Mutations in a minibinder against an Actinoplanes DUF2267 protein

The target is a DUF2267 domain-containing protein from Actinoplanes.

Target sequence: MDIADLLAGVQRGARLPGHRESLRVVSGVTGALADVLPSRASELLTPHLPAEVRSRLHGRVRTETPATCRGFLDRITTILYVDEPDNAFLARVVLGQLNTALRVLSPAAFAHLVAPDLRPLLRSGRPAVARTPARSPLLTAQVRVPTVTPAPRTQVA

Starting binder sequence: MRRLSEEERRRRAEEEARREIEELARRVVGPEYERRLREKGAETVEDYLAVILDLYAERAEREGLDPLDFVERLLRQLLIIMPRAYLYKGSR

All structures and binding outcomes described here are computed predictions, not measurements.

1. Could the binder mutations D47N in helix 3 and L75S in helix 4 weaken the interaction with the target? Yes, they are predicted to weaken it, so the starting sequence remains the working design. One removes a negative charge and the other swaps a hydrophobic side chain for a small polar one. Neither binder is placed reliably on the target, so contacts cannot explain the difference.

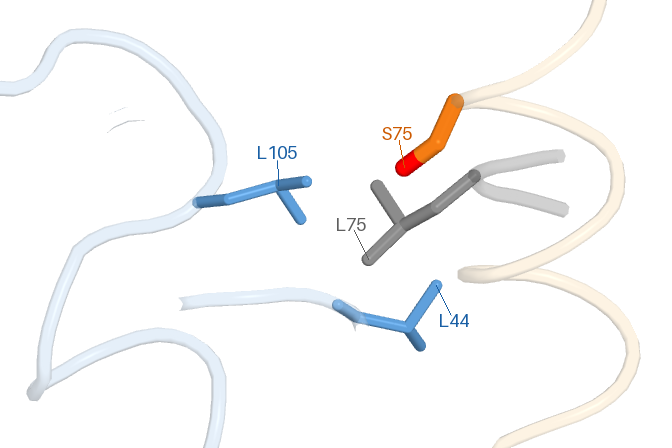
L75S near target L44 and L105, with the old side chain in gray, the new one in orange and target residues in blue. These views use one predicted model apiece and draw its polar contacts as dashes; only those that persist from model to model count as bonds in the text.

2. How would you characterise the impact of L87E and Y88N, both in binder helix 5, on the bound state? The modelled bound state is destabilised, and the pair is dropped. A leucine and an aromatic ring give way to polar groups that are harder to bury, but the binding geometry is too uncertain to say what they touch.

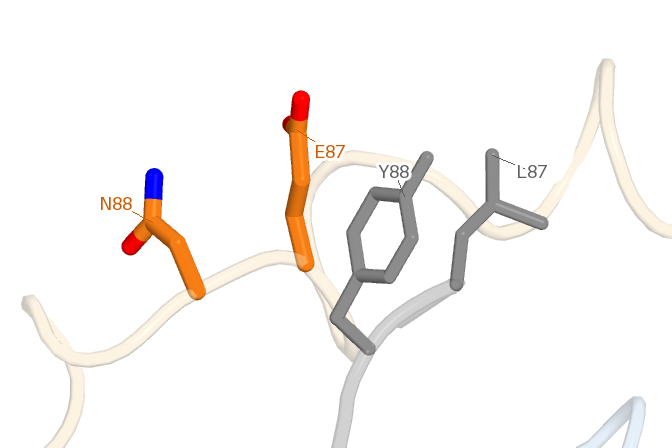
L87E and Y88N, with no target residue near enough to be drawn.

3. Does combining K40R in helix 2 with Y86R in helix 5 weaken the interaction between the binder and the target? Yes, the predicted interaction weakens, and neither arginine is kept. K40R preserves a positive charge, while Y86R adds one in place of a ring. Without a dependable model of the complex, the cause stays open.

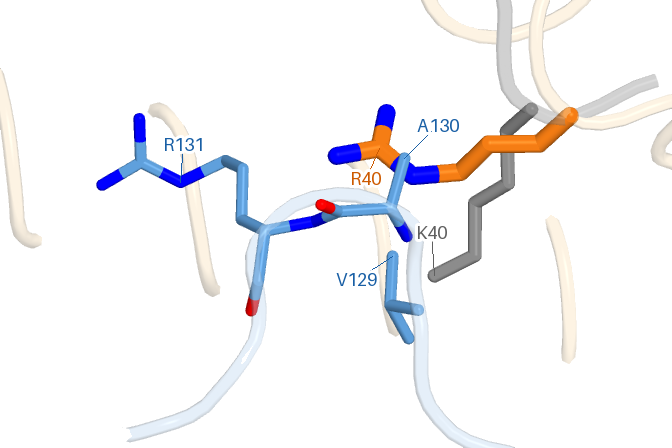
K40R with target V129, A130 and R131.

4. Could V71L in helix 4, together with K89A in helix 5, weaken the interaction? Yes, weaker binding is expected, and the working design stands. Leucine enlarges a hydrophobic side chain, and alanine removes a long, charged one. No contacts can be trusted before or after, and the two effects cannot be separated.

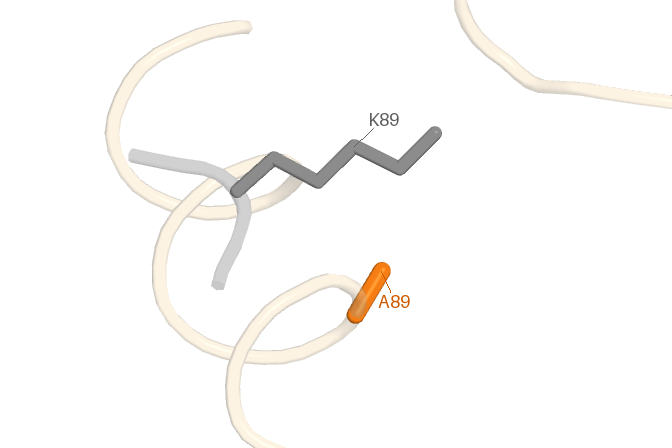
K89A, with no target residue within drawing range.

5. What impact does K89M have on the bound state? The bound state is predicted to be destabilised, so lysine stays. Methionine keeps much of lysine's length at this helix 5 position without its charge, but the binder still finds no well-defined place on the target.

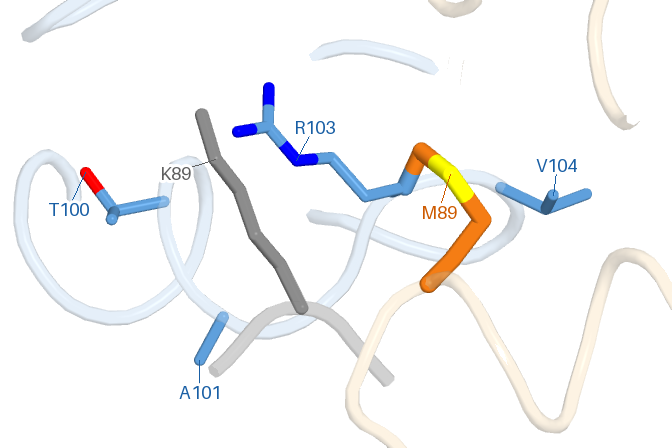
K89M with target T100, A101, R103 and V104.

6. Does A57I in helix 3 weaken the interaction between the two proteins? Yes, the computed interaction is weaker, and alanine is retained. Isoleucine is bulkier and branches close to the backbone, which generally suits a helix less well. That may contribute, though there are no reliable contacts to check it against.

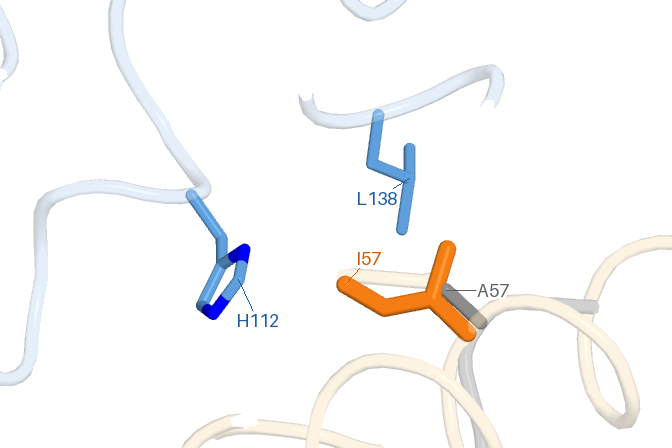
A57I with target H112 and L138.

7. Could Y86Q in helix 5 loosen the binder's hold on the target? Yes, it is predicted to, and the mutation is set aside. Both designs that replace this tyrosine with a non-aromatic polar residue fare worse, which may mean the ring is useful. The binder's placement remains too doubtful to identify a partner for it.

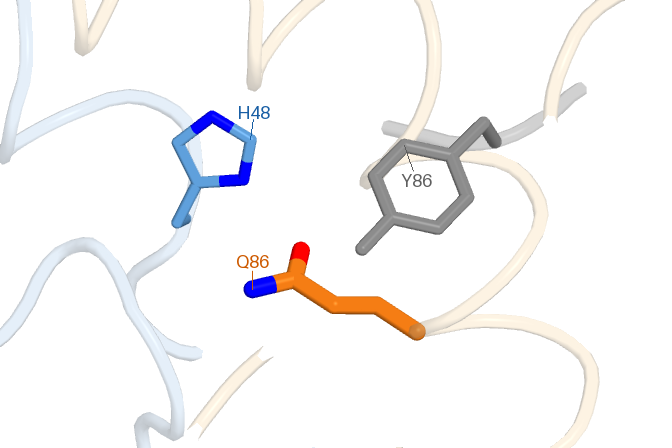
Y86Q with target H48.

8. How would you characterise the impact of L68M in helix 4 and S91R in a loop on the bound state? The modelled bound state is stabilised, and this becomes the working design. The binder now has a credible position, with its M68 lying against target R40, A41 and L113, while its R91 makes no lasting contact. Flexible methionine plausibly fits this patch well, although a paired change cannot establish which mutation is responsible.

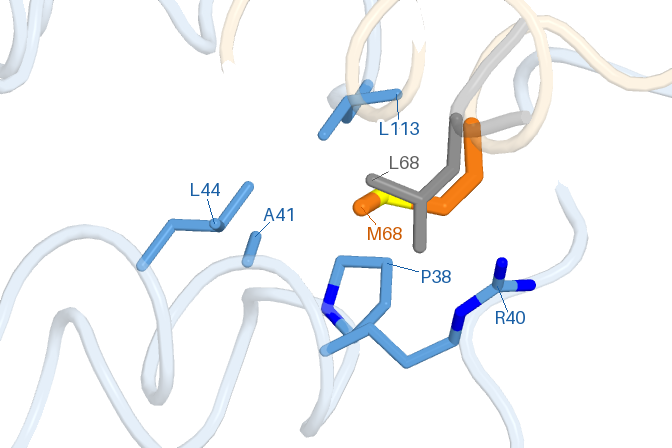
L68M with target P38, R40, A41, L44 and L113.

9. Does L49G in helix 3 weaken the interaction between the binder and the target? Yes, the predicted interaction weakens greatly, so leucine stays. In the working design, binder L49 rests on target V104; with glycine, the binder can no longer be placed with confidence. Losing the hydrophobic side chain and making the helix more flexible could both contribute.

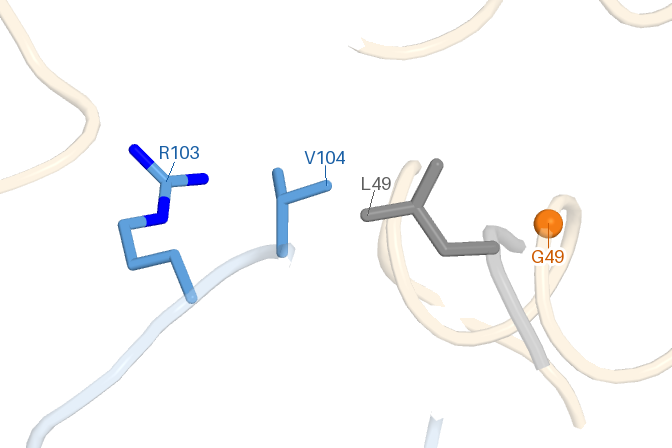
L49G with target R103 and V104.

10. Could V71W in helix 4 weaken the interaction with the target? Yes, a large loss of binding is predicted, and the working design is unchanged. Binder V71 sits against target F110, whereas the tryptophan variant has no clear binding arrangement. A space that accommodates valine is probably too tight for a double ring.

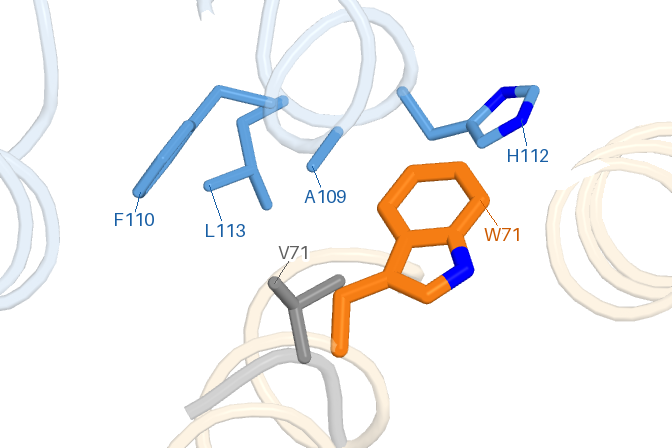
V71W with target A109, F110, H112 and L113.

11. How do A50E in helix 3 and K89A in helix 5 affect the bound state? It is strongly stabilised in the prediction, and both mutations are carried forward. Binder A50 has no steady partner, but E50 lies against target R123 and forms salt bridges with R123 and R126. K89A gives up a contact with target R103.

The binder also shifts. Its E46 gains a backbone hydrogen bond and its D47 a salt bridge, both with target R126, and its L79 meets target V104 as its L49 leaves. Matching acids to these arginines is a plausible source of the gain, but A50E is not tested alone.

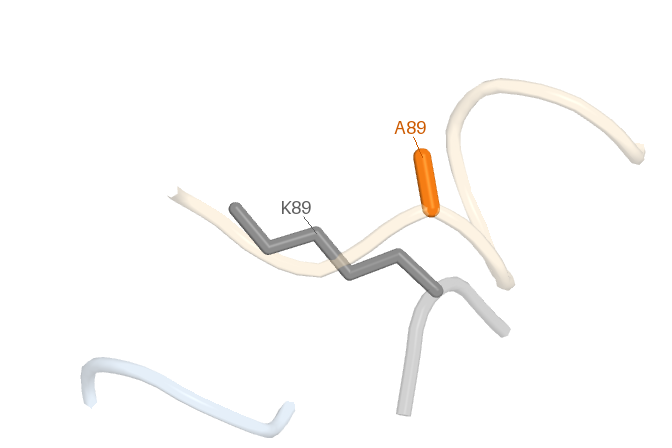
K89A, with no target residue close enough to show.

12. Does F70W in helix 4 weaken the interaction? No, the predicted interaction tightens, and tryptophan joins the working design. Binder F70 makes no consistent contact, while W70 reaches target H112, and binder M82 gains a contact with target V104. The larger ring probably spans a gap that phenylalanine leaves open.

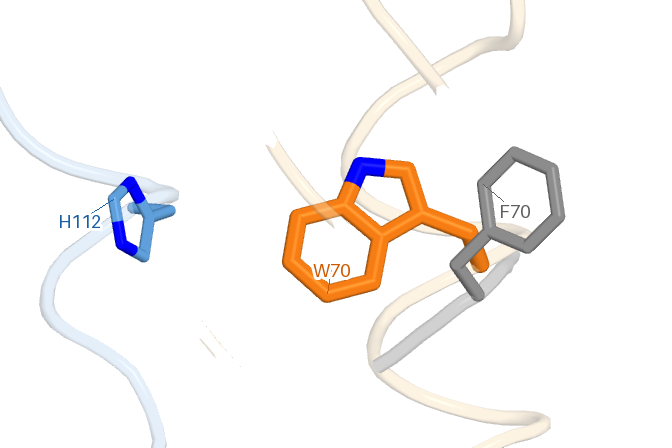
F70W with target H112.

13. Could M68P in helix 4 and R91A in the terminal loop weaken the interaction with the target? Yes, binding is expected to be far weaker, and both are discarded. Beforehand, binder M68 touches target P38, R40, A41 and L113, and binder R91 touches target D2; afterwards, the binder's position is uncertain. Proline lacks methionine's reach and constrains the backbone, but shortening R91 may also matter.

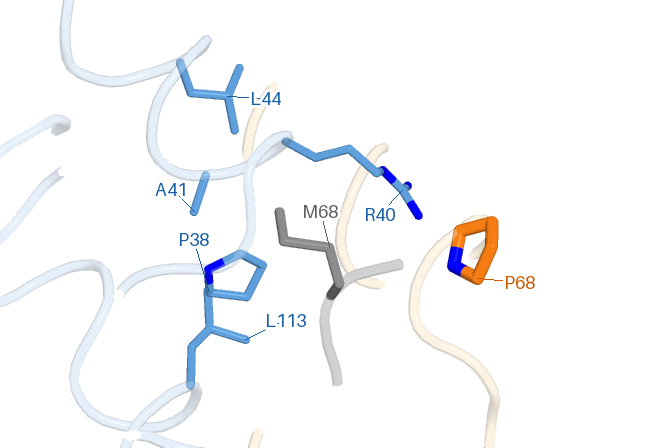
M68P with target P38, R40, A41, L44 and L113.

14. How would you characterise the impact of M68L alone on the bound state? The computed bound state is destabilised, so methionine stays. Leucine still meets target P38, R40 and L113 but misses A41. Binder W70 also loses target H112, and binder L78 and M82 lose target V104. This single reversal supports a role for methionine itself, perhaps because its unbranched chain lets the whole helix settle more closely.

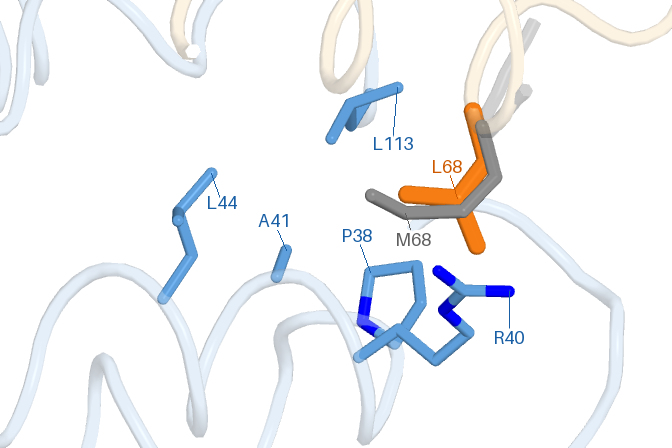
M68L with target P38, R40, A41, L44 and L113.

15. Does Y33F in helix 2 weaken the interaction between the binder and the target? No, the modelled interaction tightens, and the mutation is kept. It removes only a hydroxyl group, and neither ring has a steady contact with the target. Elsewhere, binder D47 gains a salt bridge with target R131, while binder L78 loses target V104. The effect appears indirect, and the contacts do not show how it arises.

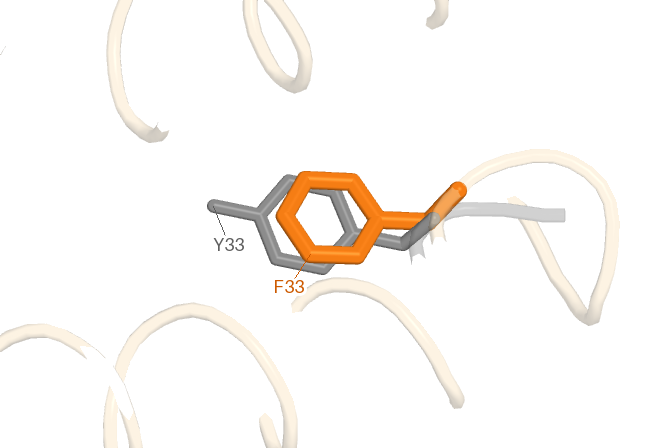
Y33F, with no target residue near enough to appear.

16. Could L53Y in helix 3 and L87V in helix 5 weaken the interaction? Yes, they are predicted to weaken it greatly, and neither is kept. Binder Y53 retains leucine's contact with target A109 and adds a hydrogen bond to the backbone of target V104. Binder V87 loses the glancing contact that L87 has with target R103 and V104.

Binder E46 gains a salt bridge with target R103 and binder L75 meets target V104, but the bridge from binder D47 to target R131 disappears. These exchanges do not readily explain so large a loss, and neither mutation can be singled out. New contacts alone do not guarantee a better design.

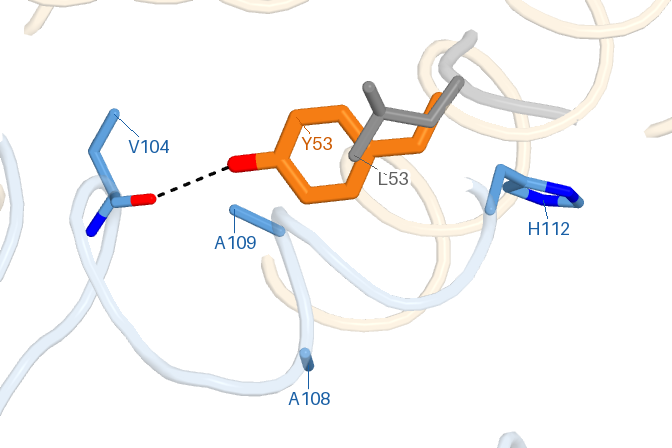
L53Y with target V104, A108, A109 and H112.

The best overall is design 15, which carries Y33F, A50E, L68M, F70W, K89A and S91R. It is predicted to bind far better than the starting sequence, and its interface is modelled with confidence.

Final binder sequence: MRRLSEEERRRRAEEEARREIEELARRVVGPEFERRLREKGAETVEDYLEVILDLYAERAEREGLDPMDWVERLLRQLLIIMPRAYLYAGRR

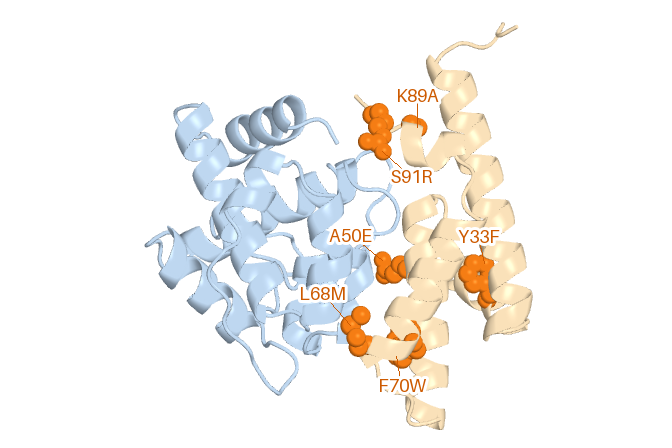
The whole final complex, with the target in pale blue, the binder in pale orange and side chains that differ from the start as orange spheres.

Against this target, the predictions favor acidic side chains facing its arginines. In binder helix 3, D47 pairs with target R131, and E50 and D54 pair with target R123, with D54 also hydrogen bonding to target H112. In binder helix 4, D69 and E72 pair with target R40.

They also favor hydrophobic side chains sized to their sites. Binder position 68 does best with methionine, against target P38, R40, A41 and L113. Position 70 suits a large tryptophan on target H112, while position 71 suits a compact valine by target L113. Binder L75, L79 and M82 cover the patch formed by target V104, L105, A109 and F110. Binder L53, A57 and Y86 complete the interface at target A109, H112 and R103, respectively, and phenylalanine is preferred to tyrosine at binder position 33, away from the target.

The predictions disfavor glycine at binder position 49, tryptophan at 71 and leucine at 68, as well as isoleucine at 57, glutamine at 86 and methionine at 89, though these last three are tested only in the starting binder. Proline at 68, tyrosine at 53 and serine at 75 also warrant caution, with the caveat that each appears only alongside another mutation.